User: How does a nanobody grip a largely helical patch where greasy side chains sit among polar amides and exposed backbone? The target is an Lrp/AsnC family transcriptional regulator from the Terrabacteria group.

Target: MIQLDETDQAILLELQKDCRQTYADIAHKVGLSAATVHARVKNLERRSIIQGYSARVNAAALGLSTLAFIQVRLENNSNCMLVAPNFIQFPEVEECHSIAGDVDVMLKVRTPNPHALEMLLYRVKQVPGVVRTNTLVTLSTAFEHQPLEPTQNA

Starting nanobody: EVQLLESGGGEVQPGGSLRLSCAASGFTFSKYIMSWYRQAPGKQREWVSIITPAGRTGYAESVKGRFTISRDNAKNTLYLQMSSLRAEDTAVYYCARLDTITDDSGKITINYYWGQGTLVTVKP

In silico complex, binder last:
């Protein structure tokens, strides 16, 4: 179990809102010195609690207006060592999750349009061990990428 | 001929760090998906991490946050930076090149090319 104190939690919340803030900006907001914030951030990076920094891009601006979730059922004897290798090659696949339940894999995908999604589905079905798929096309996204808040009462 | 030579294994204390390397030759390294697998005694080989030519990475849940895969295309070398090592990480670690082959009908096959492995031992 990873232990985070209230200071680490406050810094993580600020970084999730805007990771381009200076350490001085964060320090002012959380009531610390910039040097303390710098040390805390470096520690969080070393512990892989902060796993990286990246830009968030509007998918529609890239012409990727179709968002869908593909549920994949694999053959009963399929080895989980094959899930990531089979799907990481597809640039349309933003996320790949092993899940518990009636299906084995959930893929979050973005394509330019429903026809492109259909063509992706043909390719996904050709992956070794895929028995069937079920595709859930989103109609709208009310929110995503919200800051992760620490567990309360822990 | 495809050759993959792992190095960097050894004995380490729990909580310690190691960096594994895989020197590749006989192919255009930068064009291939590369991966790390491991096999503990008496267990099946399991996936650890993967990196594509485009730089997309993935990690098994058991190593996420502790291991980092990277590649240096100029040196034809694949790396696995391992930190916060635990006894359950003890295994032979294998470098792999993955060939994704799509035939004319669109059927996909993945062929694996394996190195000989390097032993990592985390003392109890």
């Amino acid at each position: 179990m990873i232990q985070l104190d209230e200071t680490d939690q406050a810094i993580l919340l600020e970084l999730q809102k805007d990771c381009r803030q200076t350490y001085a900006d964060i320090a002012h907001k959380v009531g610390l010195s910039a040097a303390t914030v710098h040390a805390r951030v470096k520690n969080l990076e070393r512990r892989s609690i902060i796993q990286g920094y990246s830009a968030r891009v509007n998918a529609a601006a890239l012409g990727l207006s179709t968002l869908a979730f593909i549920q994949v059922r694999l053959e009963n004897n399929s080895n989980c060592m094959l899930v990531a290798p089979n799907f990481i090659q597809f640039p349309e696949v933003e996320e790949c999750h092993s899940i518990a339940g009636d299906v084995d894999v959930m893929l979050k995908v973005r394509t330019p349009n429903p026809h492109a999604l259909e063509m992706l589905l043909y390719r996904v079905k050709q992956v070794p061990g895929v028995v069937r798929t079920n595709t859930l096309v989103t109609l709208s996204t009310a929110f995503e990428h919200q800051p992760l808040e620490p567990t309360q009462n822990a | 001929e495809v050759q993959l030579l792992e190095s960097g294994g050894g004995e380490v204390q729990p909580g310690g760090s190691l960096r594994l390397s895989c020197a590749a030759s006989g192919f255009t390294f930068s064009k291939y998906i590369m991966s790390w697998y491991r096999q503990a005694p008496g267990k099946q080989r399991e996936w650890v991490s993967i990196i594509t030519p485009a730089g997309r990475t993935g990690y098994a849940e058991s190593v996420k946050g502790r291991f980092t895969i990277s590649r240096d295309n100029a040196k034809n070398t694949l790396y696995l930076q391992m930190s916060s090592l635990r006894a359950e990480d003890t295994a032979v670690y294998y470098c792999a090149r993955l060939d994704t082959i799509t035939d004319d009908s669109g059927k996909i096959t993945i062929n694996y090319y394996w190195g000989q492995g390097t032993l990592v031992t985390v003392k109890p």

Expert: It has to cover the nonpolar surface while giving buried polar groups hydrogen-bond partners. All structures and binding changes here are computed, not measured. Numbering runs sequentially along each chain, with no antibody scheme.

At the start, Ile50, Thr52 and Arg56 of the binder's CDR2 loop gather around target Ile88. In CDR3, Ile108 meets target Gln126 and Pro128, Ile110 meets target Asn86, and Tyr112 meets target Leu82. Ile33 in CDR1 and several framework residues complete the footprint.

User: What does I101Y in CDR3 do?

Expert: Predicted affinity is essentially unchanged. Neither isoleucine nor the larger tyrosine keeps a contact with the target, so the ring apparently has nothing to work with. The starting design remains the running best.

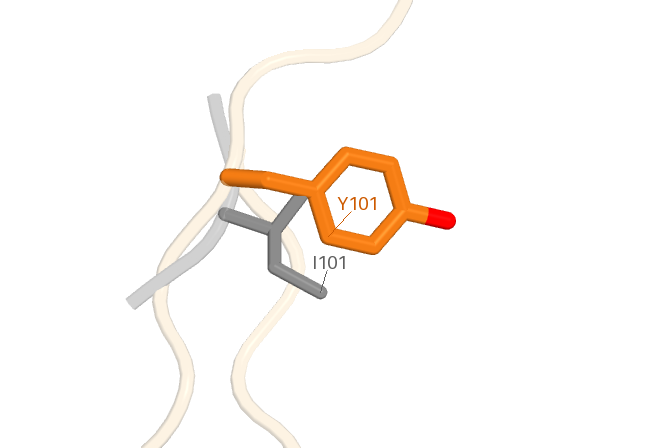
I101Y, with the old side chain gray and the new one orange; target residues, blue in close-ups, are too distant to be drawn here. These views use one predicted model apiece and draw its polar contacts as dashes; only those that persist from model to model count as bonds in the text.

User: And T100I, next door?

Expert: The modelled interface improves, and this design becomes the running best. Thr100 has no lasting partner, whereas Ile100 rests against target Gln89. Elsewhere, the backbone of binder Ser105 gains a hydrogen bond to target Tyr122. Glutamine has a nonpolar stem below its amide, which plausibly suits the larger, greasier side chain.

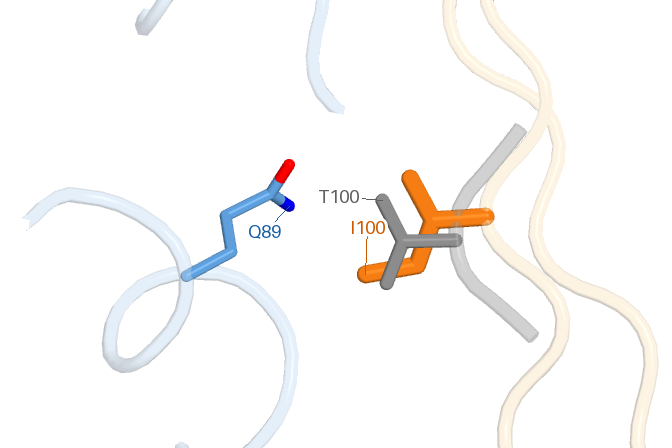
T100I beside target Gln89.

User: What about I108Y, further along CDR3?

Expert: Predicted affinity falls, so Ile108 stays. Tyrosine keeps the backbone-to-backbone hydrogen bond with target Gln126 and the packing against target Gln126 and Pro128. It also reaches target Phe90 and Val127, while binder Lys107 meets target Gln126. However, binder Ile33 leaves target Gln89, and binder Ser105 loses its bond to target Tyr122. Accommodating the ring may cost more elsewhere than it earns locally.

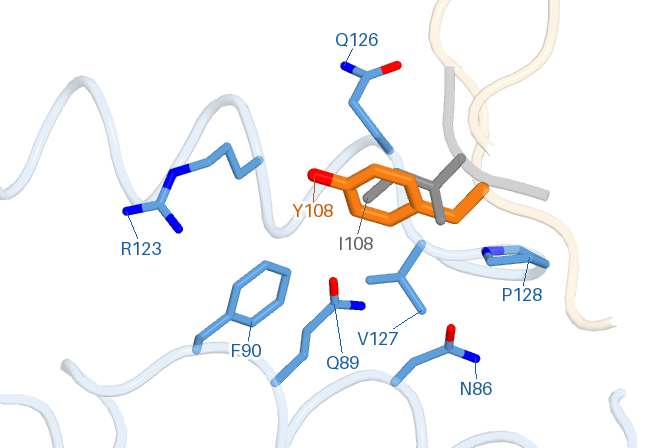
I108Y among target Phe90, Gln126, Val127 and Pro128.

User: How does Y112N, near the end of CDR3, fare?

Expert: It is level with the running best by the score and is not kept. Tyr112 now only grazes target Leu82, and asparagine has no regular contact, so removing the ring seems to sacrifice little.

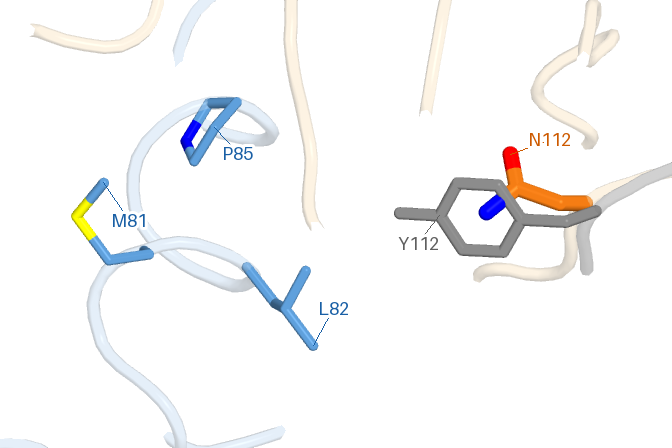
Y112N near target Met81, Leu82 and Pro85.

User: And A54G in CDR2?

Expert: The modelled interface is about as good as before, and Ala54 stays. Neither residue engages the target consistently, which fits a methyl group being dispensable here.

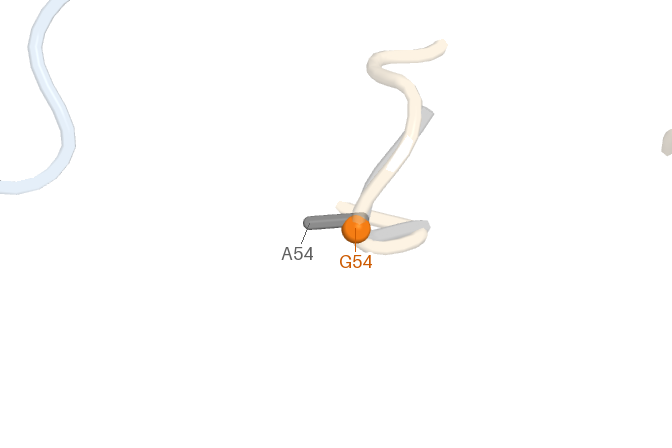
A54G, with no target residue near enough to draw.

User: What happens with T52W in the same loop?

Expert: Predicted affinity drops sharply. Thr52 sits against target Ile88, but with tryptophan the binder cannot be placed reliably, so its new contacts are unknown. The bulky indole probably does not fit where a small threonine does. Thr52 is retained.

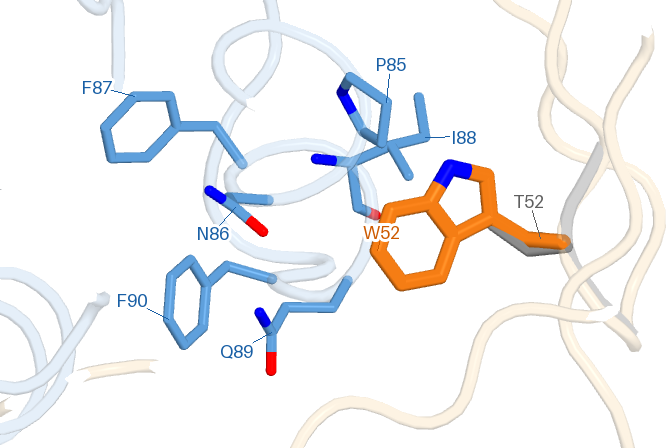
T52W laid onto the earlier design's pose, with target Pro85 through Phe90.

User: What about I110L in CDR3?

Expert: It is expected to hurt badly and is discarded. Ile110 lies against target Asn86, which leucine merely brushes. The two are isomers, so the likely cause is shape: moving the branch one carbon outward changes which surface the side chain can cover.

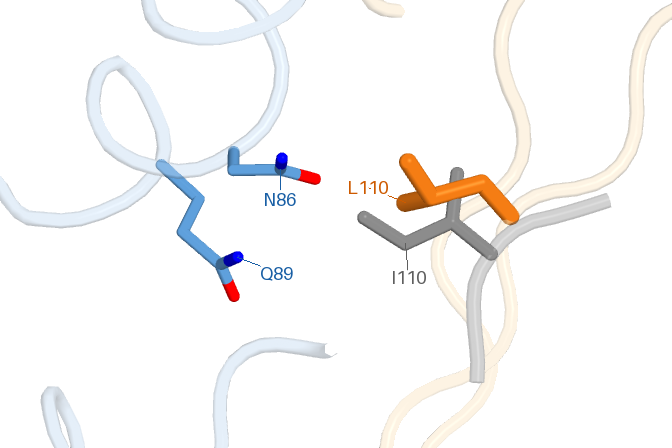
I110L with target Asn86 and Gln89.

User: And I108V?

Expert: This design is far inferior by the score, so isoleucine stays. Valine still touches target Gln126 and Pro128, but the backbone hydrogen bond with that glutamine disappears. A side chain one carbon shorter may fill the space less well and seat the loop differently.

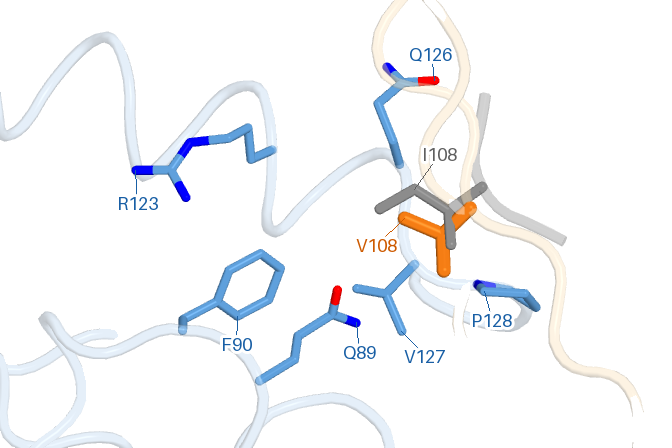
I108V facing target Gln126, Val127 and Pro128.

User: Suppose CDR3 takes I100Y, I108L, I110T and Y112G together?

Expert: The modelled interface deteriorates greatly, and none is carried forward. Tyr100 extends beyond target Gln89 to target Asn86 and Val127, but the binder shifts position. Leu108 loses target Gln126 and only skims target Pro128, Thr110 lets go of target Asn86, and Gly112 has no partner. The bond from binder Ser105 to target Tyr122 also goes. The loop appears to lose much of its grip, though no single edit can be blamed.

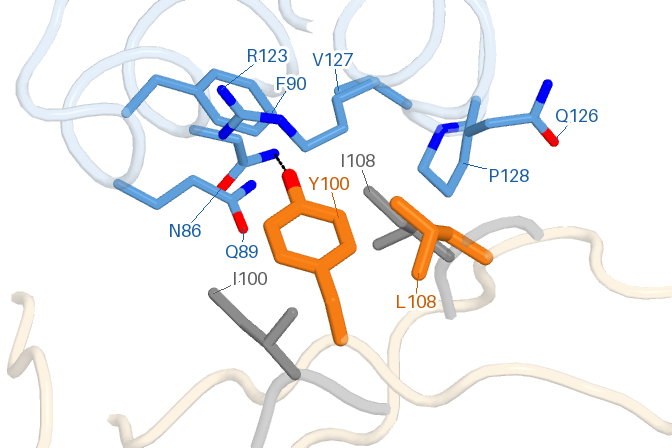
I108L and I100Y with target Asn86, Gln89, Gln126, Val127 and Pro128.

User: What about A54G and T57I in CDR2, combined with N111S and Y112N in CDR3?

Expert: Predicted affinity rises, and all four enter the running best. The contacts do not explain why. Ile57 grazes target Ile88 just as threonine does, and the other new residues stay out of regular contact. A54G and Y112N are each neutral alone, so the gain could come from the other edits or from the combination.

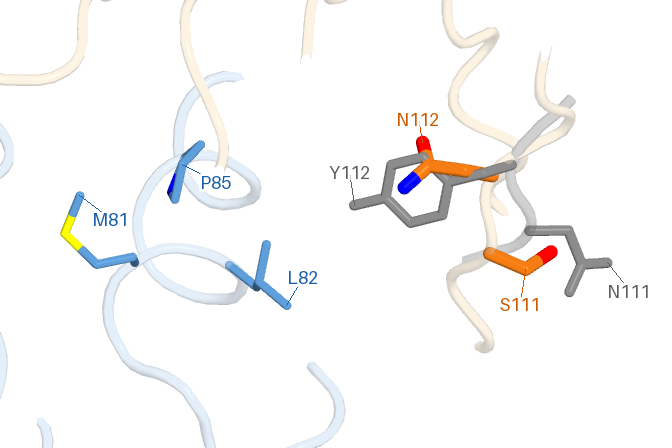
Y112N and N111S with target Met81, Leu82 and Pro85.

User: And I50M and R56V in CDR2, with S105W and I108T in CDR3?

Expert: Predicted affinity decreases steeply, and the set is dropped. In the running best, Ile50 covers target Pro85 and Ile88, and Arg56 hydrogen-bonds to the backbone of target Ile88, Phe90 and Val93. Binder Ser105 bonds to target Tyr122, while Ile108 rests on target Gln126 and Pro128, now without its backbone bond. The variant has no dependable binding geometry, and the effects of disturbing these sites cannot be separated.

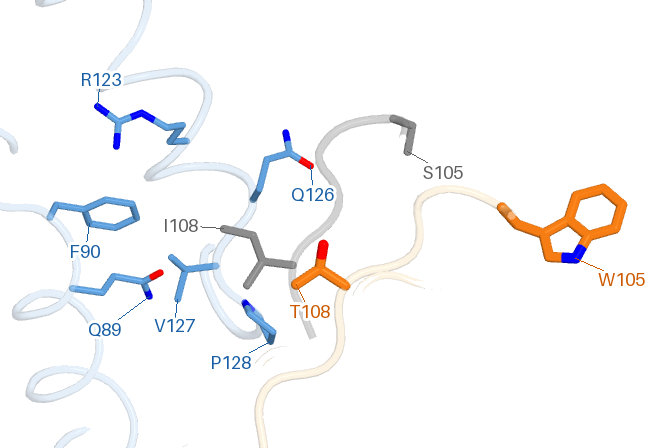
I108T and S105W laid onto the earlier design's pose, near target Arg123, Gln126 and Pro128.

User: What does G106E in CDR3 do?

Expert: It is expected to hurt, so glycine stays. Gly106 lightly touches target Tyr122 and Gln126. Glutamate presses against that tyrosine, but binder Ser105 loses its hydrogen bond to it. Glycine may permit a loop shape that glutamate disfavors.

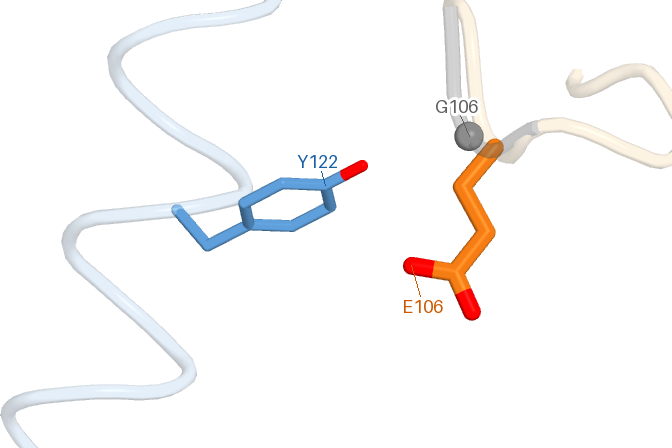
G106E beside target Tyr122.

User: How about R56W in CDR2?

Expert: The modelled interface deteriorates severely, and Arg56 is kept. Besides bonding to the target backbone, arginine lies along target Ile88 and Pro91. The tryptophan variant yields no trustworthy placement. A rigid ring with a lone NH presumably cannot replace a flexible arm that donates hydrogen bonds in several directions.

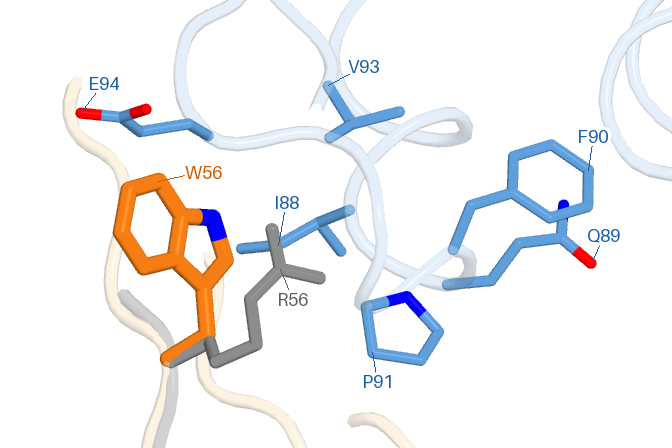
R56W laid onto the earlier design's pose, with target Ile88, Phe90, Pro91 and Val93.

User: What does I108Y do on the present running best?

Expert: Predicted affinity holds about steady, and the edit is not adopted. Tyrosine keeps target Gln126, restores the backbone bond to it, and trades target Pro128 for target Phe90, Arg123 and Val127. Binder Ser105 again loses its bond to target Tyr122, so gains and losses may cancel. Compared with the earlier I108Y design, this shows that an edit's predicted effect depends on the surrounding sequence.

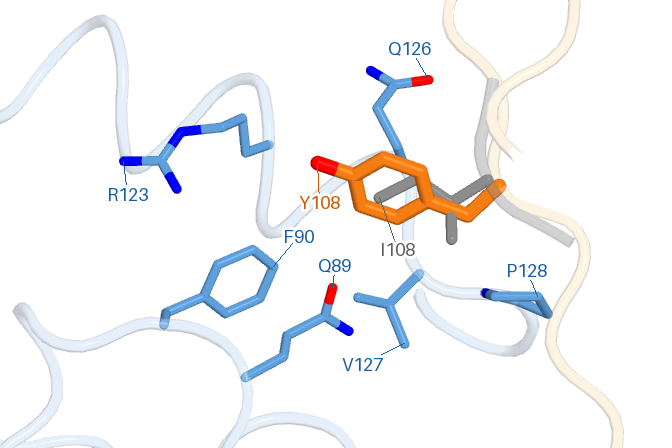
I108Y with target Phe90, Arg123, Gln126 and Val127.

User: And R56G?

Expert: By the score it is far inferior, leaving the running best unchanged. Glycine removes the whole side chain that bonds to the backbone of target Ile88, Phe90 and Val93, and no reliable arrangement of the complex emerges. This suggests that arginine anchors the binder.

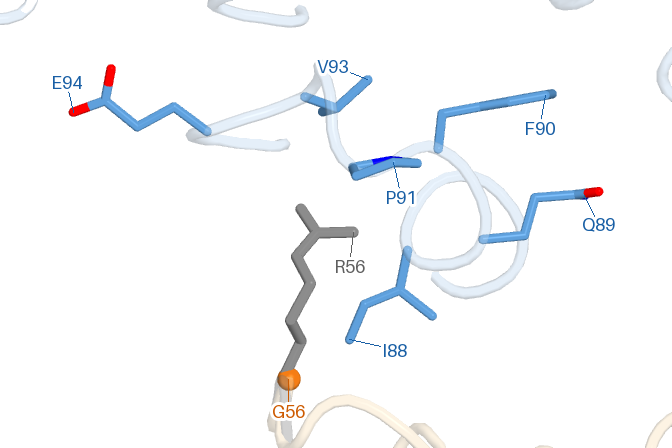
R56G laid onto the earlier design's pose, with target Ile88, Phe90, Pro91 and Val93.

User: What about I108M?

Expert: Predicted affinity increases, making this the running best. Methionine keeps target Gln126 and Pro128 and adds target Gln89 and Val127, while binder Ile33 gains contact with target Ile88. Its long, unbranched chain probably follows this surface better than short valine, branched isoleucine or rigid tyrosine.

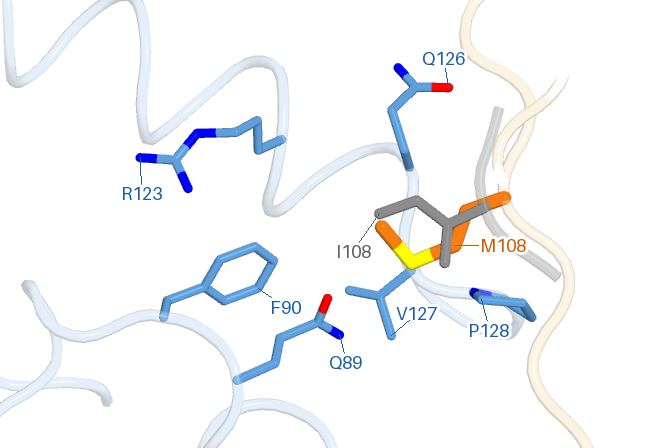
I108M among target Gln89, Gln126, Val127 and Pro128.

User: And I57F in CDR2?

Expert: The modelled interface shows no real change, so Ile57 stays. Both residues only skim target Ile88, and the ring apparently finds no further surface to cover.

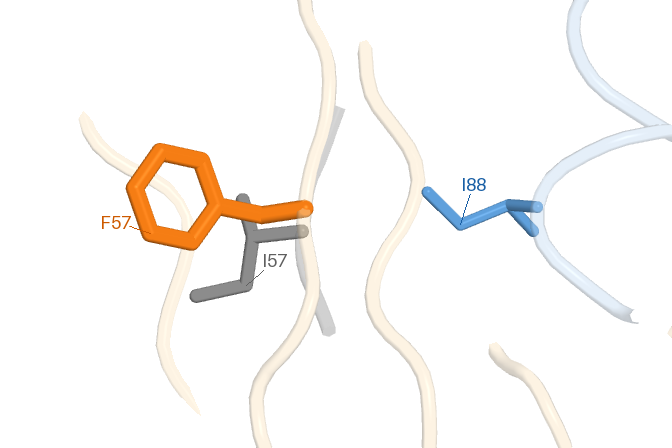
I57F beside target Ile88.

User: How does R56K fare?

Expert: Predicted affinity falls, though less than with tryptophan or glycine, and Arg56 stays. Lysine still lies against target Ile88 and bonds to the backbone of target Phe90 and Val93. It loses the bond to target Ile88 and the contact with target Pro91. A positive amine seems to do only part of the job of arginine's broad guanidinium group.

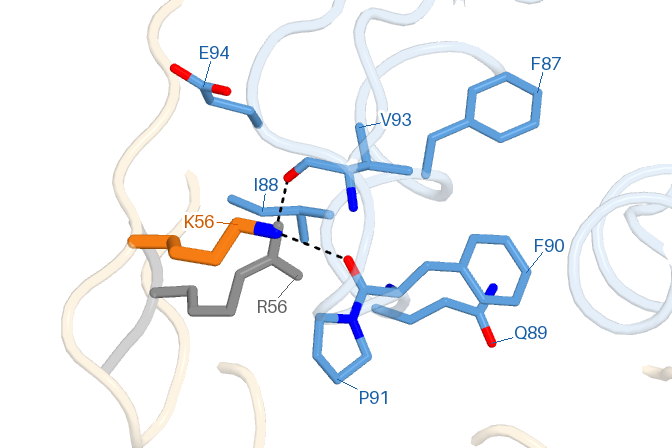
R56K with target Ile88, Phe90, Pro91 and Val93.

User: Which design is best overall?

Expert: The one carrying A54G, T57I, T100I, I108M, N111S and Y112N. It is far superior to the start by the score, and its interface is predicted with confidence.

Final nanobody: EVQLLESGGGEVQPGGSLRLSCAASGFTFSKYIMSWYRQAPGKQREWVSIITPGGRIGYAESVKGRFTISRDNAKNTLYLQMSSLRAEDTAVYYCARLDIITDDSGKMTISNYWGQGTLVTVKP

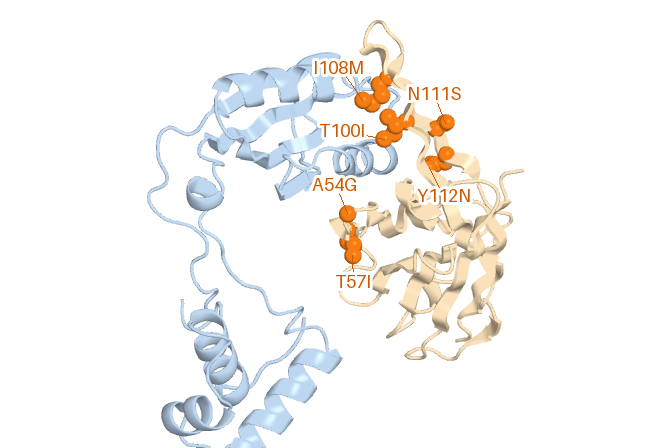
The final complex, with the target pale blue, the binder pale orange and side chains that differ from the start as orange spheres.

User: So what does this target want from a binder?

Expert: The predictions favor arginine at binder position 56, bonding to the backbone of target Ile88, Phe90 and Val93. Around it, binder Ile33, Ile50 and a small Thr52 enclose target Ile88. In the framework, Tyr37 and Trp47 cover target Leu82 and Pro85, and the Gly65 backbone bonds to target Ser48, though no edit tests these.

In CDR3, they favor nonpolar side chains of particular shapes: Ile100 against target Gln89, flexible Met108 across target Gln126 to Pro128, and beta-branched Ile110 against target Asn86. Single edits at binder positions 54, 57, 101 and 112 make little predicted difference. The predictions argue against replacing Arg56, even with lysine, and against tryptophan at binder position 52, glutamate at 106, valine at 108 or leucine at 110.